# A nanobody against the helical surface of guanylate kinase

The surface that this nanobody covers on bacterial guanylate kinase is built from a helix near the C-terminus, the loop that follows it, and the end of a helix from the N-terminal region with its adjoining loop. Leucines lie among acidic and basic side chains, so the site offers both hydrophobic packing and charge pairing.

Target sequence: MTNKGHLFVISGPSGVGKSTIIARILEQRPELLYSISYTSRPKRGQERDGVDYHFISEAMFKARIDAGKLTEWAEVHGHLYGTSATFIEKSLTEGNDVVLDIDVEGAKKLLSKYPEAISIFVVPPTMKELQERLSGRKTDSPDAVERRFKNARAEMAQVHFYDHVLVNDDLAEVVLKLDLIIDGLVKSPQTDDTVKSSRCKARES

Starting nanobody: QLQLVESGGGLVQAGGSMRLSCAASRNIEDLAVGWHRQAPGKQRELVAKIYKDIIRYADSVKGRFTISRDNTKNTVYLQMNSLKVEDTAVYYCAAFDPKRNTFYWGQGTQVTVSS

This is the structural model for those sequences.
């Protein structure tokens, strides 16, 4: 199959507006598939099974690990999270492009298995705006705010790992850039050739 | 730099047709070019885009609008048929230069669809 689809990995700090961007690109591209993650944690609030996550038991999750059906997984705060290998492989083999929303650590694991995947990191227009969004939750203690800010800075420090950096300032512009990246028509001016070489140079074209 | 100038907007009755033009100050063959619109109180949204041979339309205009370009005239067109009142907006020509990671926007042209 010479016309396999491509995998698009999207990361960015909490509150950056990633879900809005993804919703808009999925609306504009009905052929684009979204990889829904598996989790062993219980559903919260208004979350829906098969939309926000595939909510499964810990036993079922571990069975999927043993069967090789997850391409990456991690335990976070006592709950398991993972990405379907079966969905991704089938979708790409059928010539469909796939997008997924994943944190930085999951992205690193996924990209080691799919070095041709295109990685995109979404940032706010300024660090001040990110700080304001994280500080605007008045119920948080000073220690909780500091921990969240430290985590956000650590994620922002990982931007050099990604092929593309998208600033979510003007929604129309960021969605258009993402659309062009998915079409394979934009090389990132932000991506170091060294980063691409470490992941993708083993493959031709 | 790149200048984009829209023309062809105005008042039209529902069910009517209108063609917008966007004249570019230089060659646009290697740019992603297209049309966005902004209705009062709404965010600017994609209407149609063309880059190389790839054309994409917003679902709301698919089958009614046609984007095209003439590289010899450095011009992008939007043919709008079967116009509806909800098509009323300011229409902006846009170009994105992937090599420079730079957007260019026109000043916009008003399209008003009356019932």
């Amino acid at each position: 199959m010479t016309n396999k689809g491509h995998l698009f990995v999207i990361s960015g700090p909490s509150g950056v507006g990633k879900s809005t961007i993804i919703a808009r690109i999925l609306e504009q591209r009905p052929e684009l598939l979204y990889s829904i993650s598996y989790t062993s944690r219980p559903k919260r609030g208004q979350e829906r099974d098969g939309v926000d996550y595939h909510f499964i038991s810990e036993a079922m999750f571990k069975a999927r690990i043993d069967a090789g059906k997850l391409t990456e997984w991690a335990e976070v705060h006592g709950h398991l999270y993972g990405t379907s290998a079966t969905f991704i492989e089938k979708s790409l083999t059928e010539g469909n492009d796939v997008v997924l929303d994943i944190d930085v650590e999951g992205a690193k694991k996924l990209l080691s298995k799919y070095p041709e995947a295109i990685s995109i990191f979404v940032v706010p227009p300024t660090m001040k705006e990110l700080q304001e969004r994280l500080s605007g939750r008045k119920t948080d203690s000073p220690d909780a705010v500091e921990r969240r800010f430290k985590n956000a800075r650590a994620e922002m420090a990982q931007v050099h790992f990604y092929d593309h950096v998208l600033v979510n300032d003007d929604l129309a512009e960021v969605v258009l850039k993402l659309d062009l990246i998915i079409d394979g028509l934009v090389k990132s001016p932000q991506t170091d050739d060294t980063v691409k070489s470490s992941r993708c140079k083993a493959r031709e074209s | 730099q790149l200048q984009l100038v829209e023309s062809g907007g105005g008042l039209v009755q529902a069910g009517g047709s209108m063609r917008l033009s966007c004249a570019a100050s230089r060659n646009i063959e290697d740019l992603a070019v297209g049309w966005h619109r902004q209705a009062p109180g709404k965010q600017r949204e994609l209407v149609a885009k063309i880059y190389k041979d790839i054309i994409r339309y917003a679902d709301s205009v698919k089958g009614r609008f046609t984007i095209s370009r003439d590289n010899t005239k450095n011009t992008v067109y939007l043919q709008m048929n079967s116009l509806k009142v909800e098509d009323t907006a300011v229409y902006y020509c846009a170009a994105f230069d992937p090599k420079r990671n730079t957007f260019y926007w026109g000043q916009g042209t008003q399209v008003t669809v009356s019932s």

Numbering is sequential along each chain and follows no antibody scheme. All structures and outcomes here are computed predictions, untested by experiment.

At the start, the binder's CDR3 lies along the C-terminal helix, with Phe96 against target Lys177 and Leu180, and Phe103 against target Glu173, Leu176 and Lys177. In CDR2, Tyr51 and Ile54 meet target Leu185, while Lys49 and Arg56 pair with the target's acidic side chains. Each variant is made from the working design, the best so far, and compared with it.

## CDR3 at the middle of the helix

With p.Phe96Met, the nanobody comes out behind in the prediction. The original ring rests on target Lys177 and Leu180, whereas the methionine variant cannot be placed reliably, leaving no new contacts to interpret. A flexible chain may be a poor substitute for a flat ring here, even though both are hydrophobic.

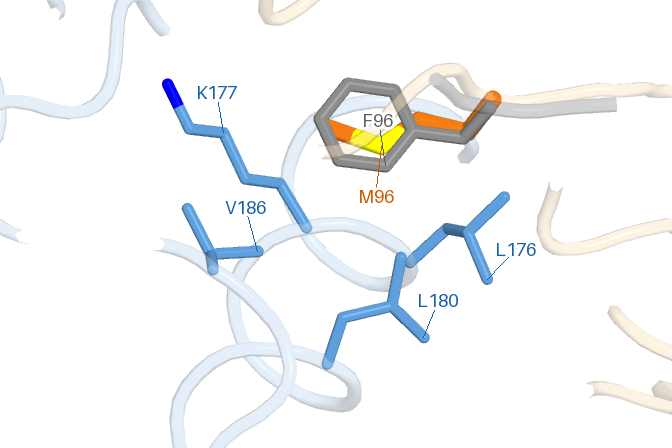
Binder p.Phe96Met, with the old side chain in gray, the new one in orange, and target Leu176, Lys177, Leu180 and Val186 in blue. In every panel, a dashed line is a polar contact in that particular model; the text follows the consensus of the predictions, so the two can differ.

## CDR2 and the loop beyond the helix

The CDR2 pair p.Tyr51Phe + p.Arg56Asn leaves predicted affinity about unchanged, and the starting design stays. Phe51 keeps the contact with target Leu185 and adds Leu180. Asn56 only grazes target Asp179 and Asp183, where arginine forms salt bridges with both and with Glu31. Either those bridges are worth little overall, or the added packing offsets their loss.

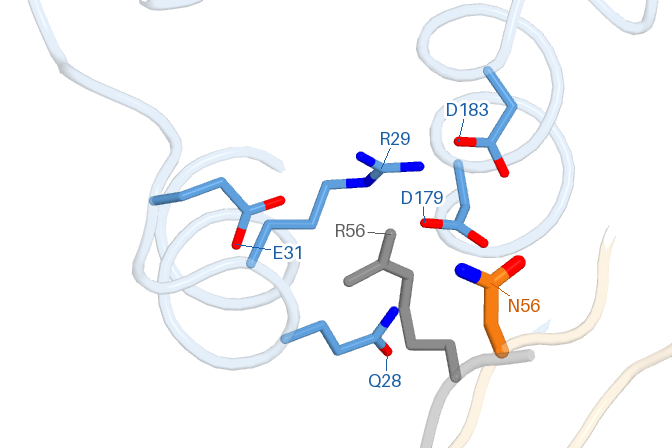
Binder p.Arg56Asn beside target Gln28, Arg29, Glu31, Asp179 and Asp183.

Enlarging the ring with p.Tyr51Trp gives a poorer predicted binder. Tryptophan lies against target Leu185 just as tyrosine does, so the contacts do not explain the loss, although they show that the extra bulk finds no new partner.

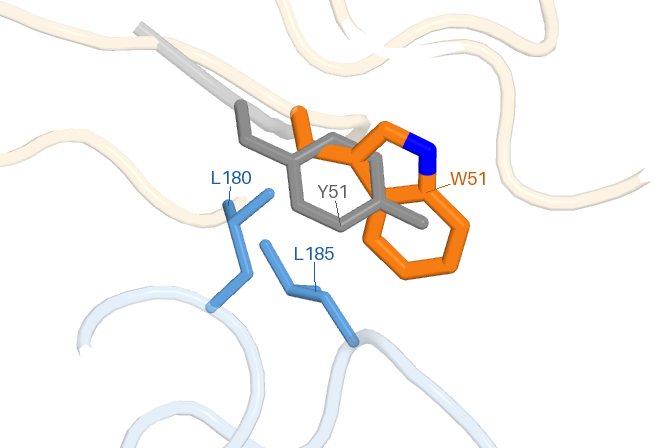
Binder p.Tyr51Trp with target Leu180 and Leu185.

The combination p.Tyr51Leu + p.Phe103Asp is strongly disfavored by the calculation. It removes the CDR2 ring from target Leu185 and a CDR3 ring from target Glu173, Leu176 and Lys177, and no dependable binding geometry emerges. Aspartate would plausibly be unwelcome beside a glutamate and a leucine, but the effects of the two mutations cannot be separated.

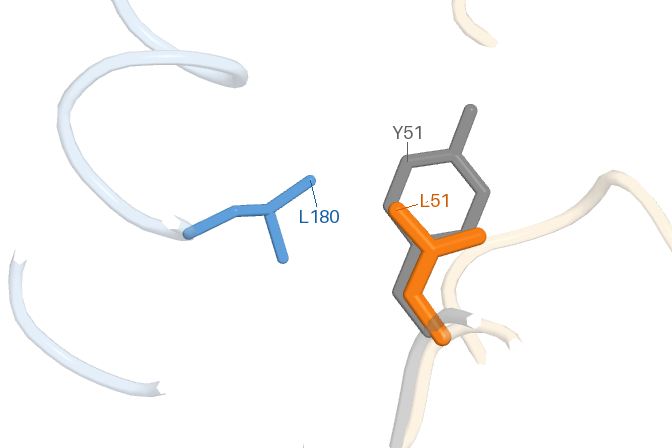
Binder p.Tyr51Leu near target Leu180, with the old binder superimposed on the new pose.

For p.Tyr51Val alone, predicted affinity is lower. The placement of this variant is uncertain, so the fate of the contact with target Leu185 is unknown. A short, branched side chain may simply cover less of the loop than tyrosine does.

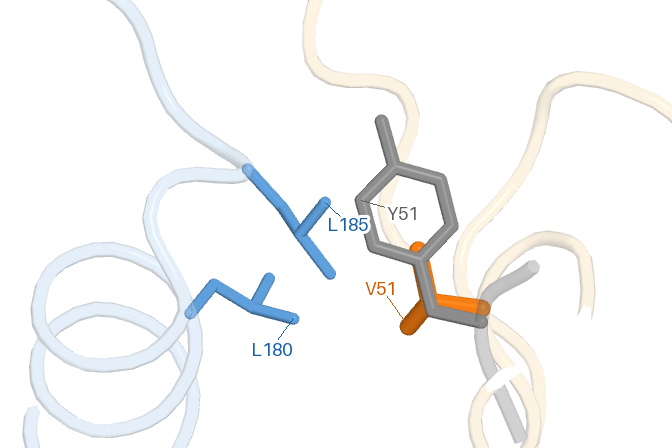
Binder p.Tyr51Val with target Leu180 and Leu185.

## CDR3 around target Lys177

The variant p.Phe96Tyr + p.Asn101Asp comes out ahead in the prediction and becomes the working design. Tyr96 retains the packing against target Lys177 and Leu180 and extends it to Leu176. At binder position 101, a hydrogen bond to target Lys177 becomes a salt bridge. That lysine now has a ring along its aliphatic stem and a carboxylate at its charged tip, a sensible arrangement, though either mutation could be responsible for the gain. Target Leu180 also gains contact with binder Tyr51 and loses it with binder Lys49.

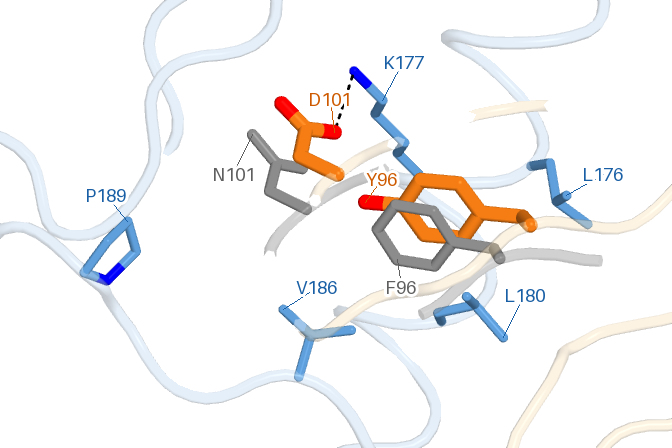
Binder p.Phe96Tyr + p.Asn101Asp among target Leu176, Lys177, Leu180, Val186 and Pro189.

## The aromatic rings along the target's leucines

On this new background, p.Tyr51Val is inferior by the score. Valine reaches target Leu180 and Leu185, as tyrosine does, but binder Ile54 loses target Asp183 and binder Arg56 loses its salt bridge to target Asp179. Framework Trp105 picks up target Ala172. The smaller residue seems to change how the neighboring part of CDR2 sits.

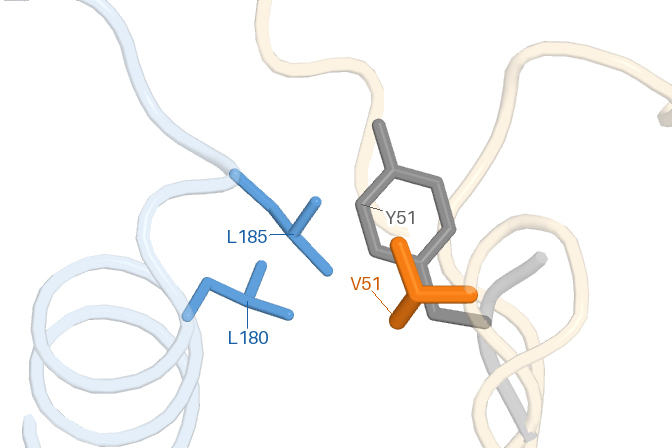
Binder p.Tyr51Val beside target Leu180 and Leu185.

Combining that mutation with a reversion, p.Tyr51Val + p.Tyr96Phe, gives a much poorer predicted binder than the working design. Val51 keeps its leucine partners, and the same CDR2 contacts disappear. In addition, Phe96 no longer reaches target Leu176, and binder Phe103 loses target Lys177. Since valine alone costs less, the Tyr96 hydroxyl appears useful, at least alongside Val51.

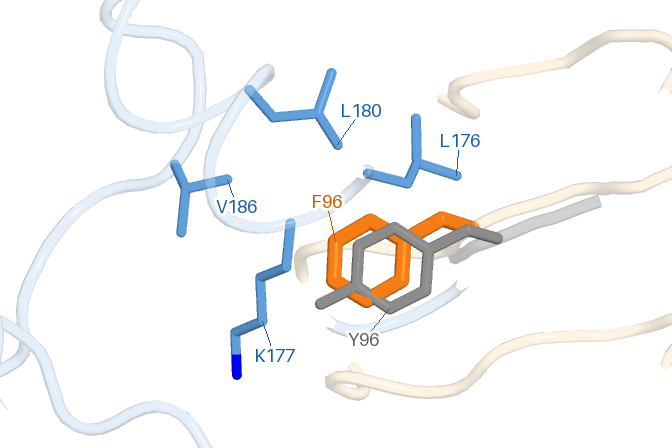
Binder p.Tyr96Phe with target Leu176, Lys177, Leu180 and Val186.

Adding a hydroxyl elsewhere in CDR3, with p.Phe103Tyr, is disfavored by the calculation. Tyr103 hydrogen-bonds to the backbone of target Glu173 and still lies against Glu173 and Leu176, but it gives up Lys177. New contacts from binder Lys49 to target Leu180 and from binder Trp105 to target Ala172 do not make up the difference. Satisfying the hydroxyl may draw the ring away from the lysine.

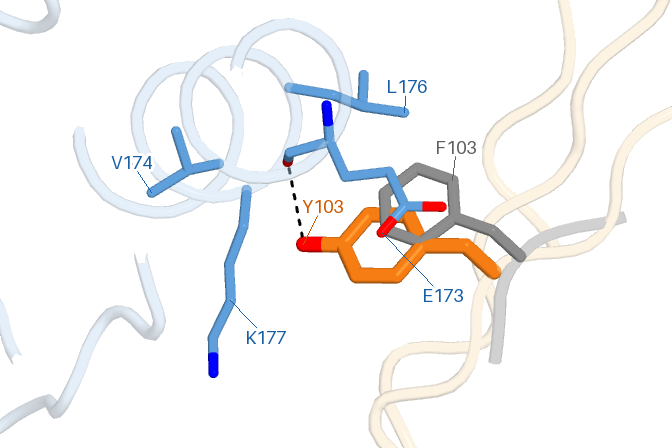
Binder p.Phe103Tyr with target Glu173, Val174, Leu176 and Lys177.

## CDR2 at the end of the helix

Predicted affinity is higher with p.Lys49His + p.Ile54Val, and both mutations are carried forward. His49 keeps target Leu176 while giving up the lysine's packing and salt bridge with target Asp179. Val54 keeps target Leu185 but no longer touches Asp183, and binder Asp59 gains a contact with target Pro30. Shorter side chains may let this face settle more comfortably, and an exposed salt bridge often barely repays the cost of shedding water. Neither mutation is tested alone.

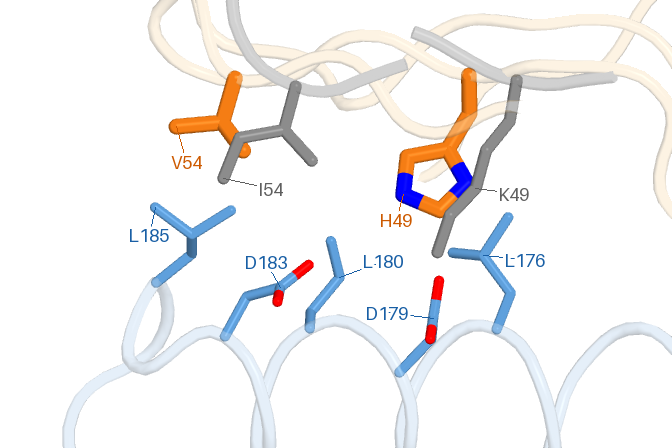
Binder p.Lys49His + p.Ile54Val with target Leu176, Asp179, Leu180, Asp183 and Leu185.

## The rings flanking target Lys177

The pair p.Tyr51Phe + p.Phe103Trp falls far behind in the prediction. Phe51 preserves the contacts with target Leu180 and Leu185, while Trp103 holds target Glu173 and Leu176 but loses Lys177. That loss echoes Tyr103 and suggests that the larger ring fits poorly, although the missing hydroxyl at binder position 51 may contribute.

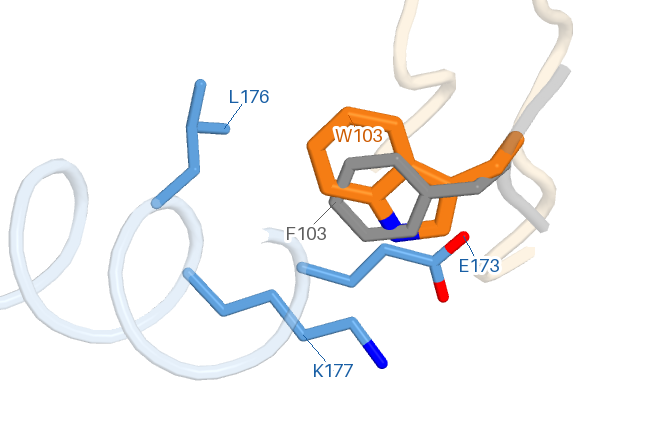
Binder p.Phe103Trp against target Glu173, Leu176 and Lys177.

With p.Tyr51Phe + p.Phe103Leu, predicted affinity is also much lower. Leu103 misses target Lys177, and Phe51 retains only target Leu185. The disturbance spreads: binder Tyr96 leaves target Leu176, and binder Trp105 loses its hydrogen bond and packing with target Glu173. Binder Arg44 and His49 gain target Ala172 and Leu180, respectively, which suggests a shifted interface.

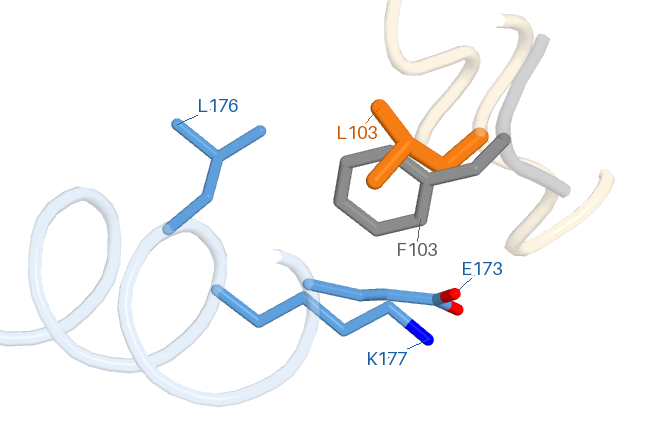
Binder p.Phe103Leu against target Glu173, Leu176 and Lys177.

The single mutation p.Tyr96Asn is far inferior by the score. Asparagine still touches target Leu176 but leaves Lys177 and Leu180. A polar group alone apparently cannot replace tyrosine, and together with the methionine result this points to a need for the ring's broad surface.

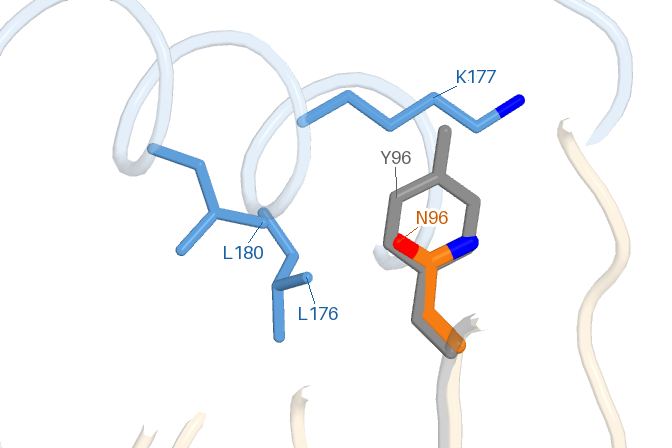
Binder p.Tyr96Asn with target Leu176, Lys177 and Leu180.

## The acidic patch facing CDR2

The calculation strongly disfavors p.Tyr51Ile + p.Arg56Asp. In the working design, Arg56 bridges to target Glu31, Asp179 and Asp183, while lying against the like-charged target Arg29. Asp56 forfeits those bridges and brings a negative charge close to the target aspartates. Repulsion is a likely cause, but Ile51 also loses target Leu180 and binder Tyr96 loses target Leu176, while binder Arg44 gains target Ala172.

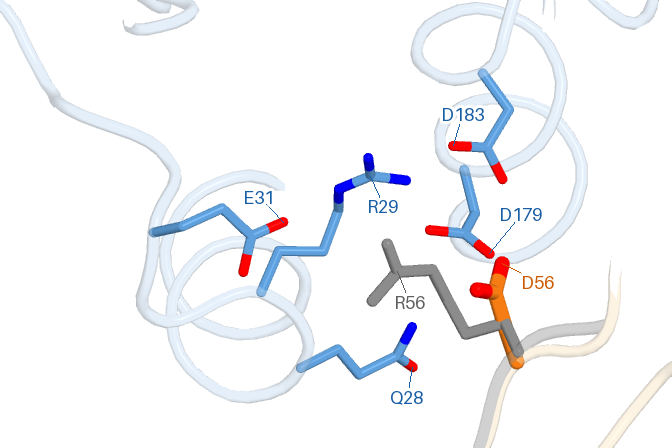
Binder p.Arg56Asp beside target Gln28, Arg29, Glu31, Asp179 and Asp183.

The variant p.Tyr51Val + p.Arg56Val is likewise a much poorer predicted binder. Val56 makes only glancing contact with target Asp179 and Asp183, Val51 keeps target Leu185 but not Leu180, and binder Tyr96 again loses target Leu176. A large loss can therefore occur without any added negative charge, perhaps because ring packing and charge pairing are removed together.

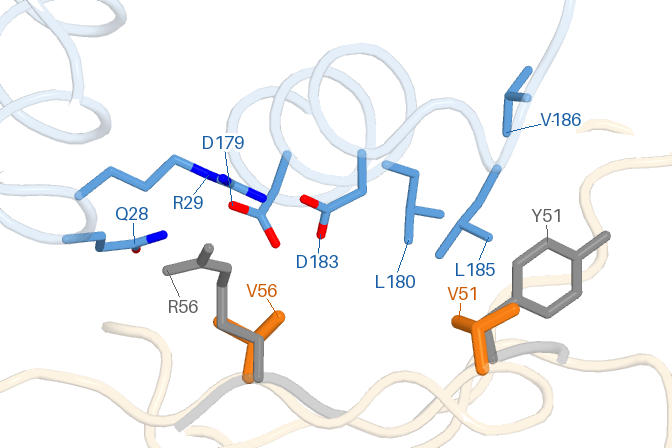
Binder p.Tyr51Val + p.Arg56Val with target Arg29, Asp179, Leu180, Asp183 and Leu185.

## The turn of CDR3

Introducing p.Lys99Pro gives a better predicted binder, which becomes the working design. Neither lysine nor proline makes a persistent contact with the target here, so contacts do not account for the gain. Proline restricts the backbone and might steady the loop that presents binder Tyr96, Asp101 and Phe103. Removing a positive charge could also matter.

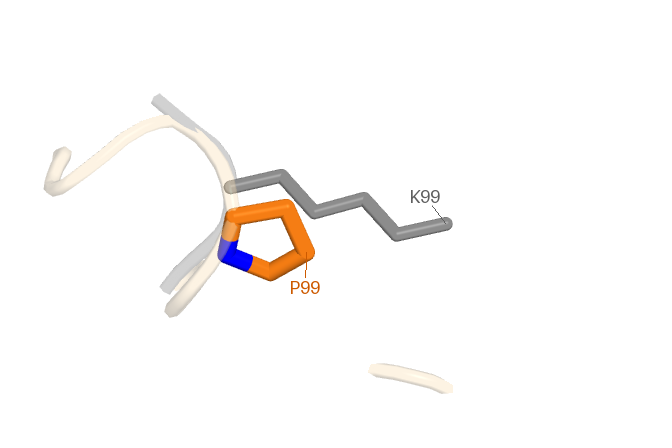
Binder p.Lys99Pro, with no target residue near enough to be drawn.

## The CDR2 edge of the interface

With p.Val54Phe + p.Arg56Asp, the nanobody comes out far behind in the prediction. Val54 normally rests on target Leu185, and Arg56 at this stage pairs with target Glu31 and Asp183. The variant has no trustworthy docked arrangement, so any explanation is tentative. Charge reversal facing the acidic patch is again a suspect, and phenylalanine may be too bulky for the space that valine occupies.

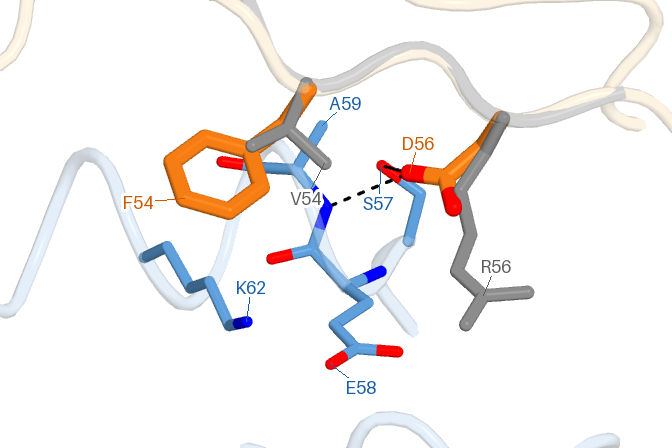
Binder p.Val54Phe + p.Arg56Asp with target Ser57, Glu58, Ala59 and Lys62, the old binder superimposed on the new pose.

## The whole interface

The best design overall carries p.Lys49His + p.Ile54Val + p.Phe96Tyr + p.Lys99Pro + p.Asn101Asp. Its predicted affinity is far higher than that of the starting nanobody, and its interface is modelled with confidence.

Final nanobody: QLQLVESGGGLVQAGGSMRLSCAASRNIEDLAVGWHRQAPGKQRELVAHIYKDVIRYADSVKGRFTISRDNTKNTVYLQMNSLKVEDTAVYYCAAYDPPRDTFYWGQGTQVTVSS

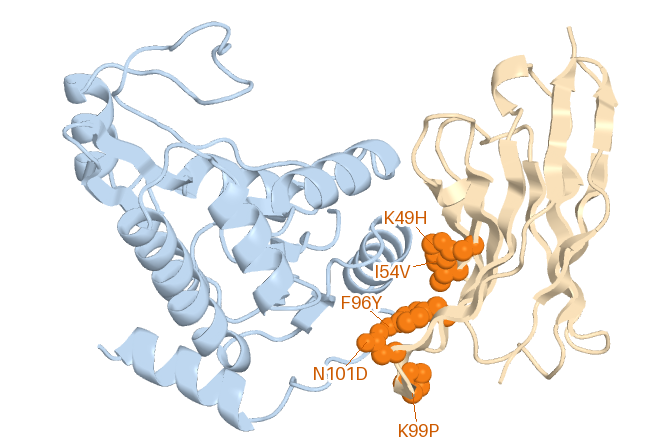
The final complex, with the target in pale blue, the binder in pale orange and the side chains that differ from the start as orange spheres.

The predictions favor a binder that lays aromatic rings of particular sizes across target Leu176, Leu180, Leu185 and the stem of Lys177. Binder position 96 does best with tyrosine. Position 103 does best with phenylalanine, the only residue tried there that is seen to reach target Lys177. At position 51, tyrosine is preferred to tryptophan or valine, while phenylalanine appears only in combinations and remains unresolved.

Around these rings, the favored design pairs Asp101 with target Lys177, carries the compact His49 and Val54 in CDR2, and has proline at position 99. It keeps Arg56 facing the acidic patch, although asparagine is tolerated there alongside Phe51. In the model, the framework completes the rim, with Gln43 and Arg44 hydrogen-bonded to target Arg24, Leu46 against target Gln28, and Trp105 hydrogen-bonded to target Glu173.

The calculations argue against replacing the rings with small or aliphatic side chains, against enlarging binder positions 51 or 103 to tryptophan, and, on the evidence of paired mutations, against aspartate at 56 or 103, where it would face the target's own carboxylates. On this surface they tend to favor well-fitted packing along the helix over the gain or retention of any one polar contact.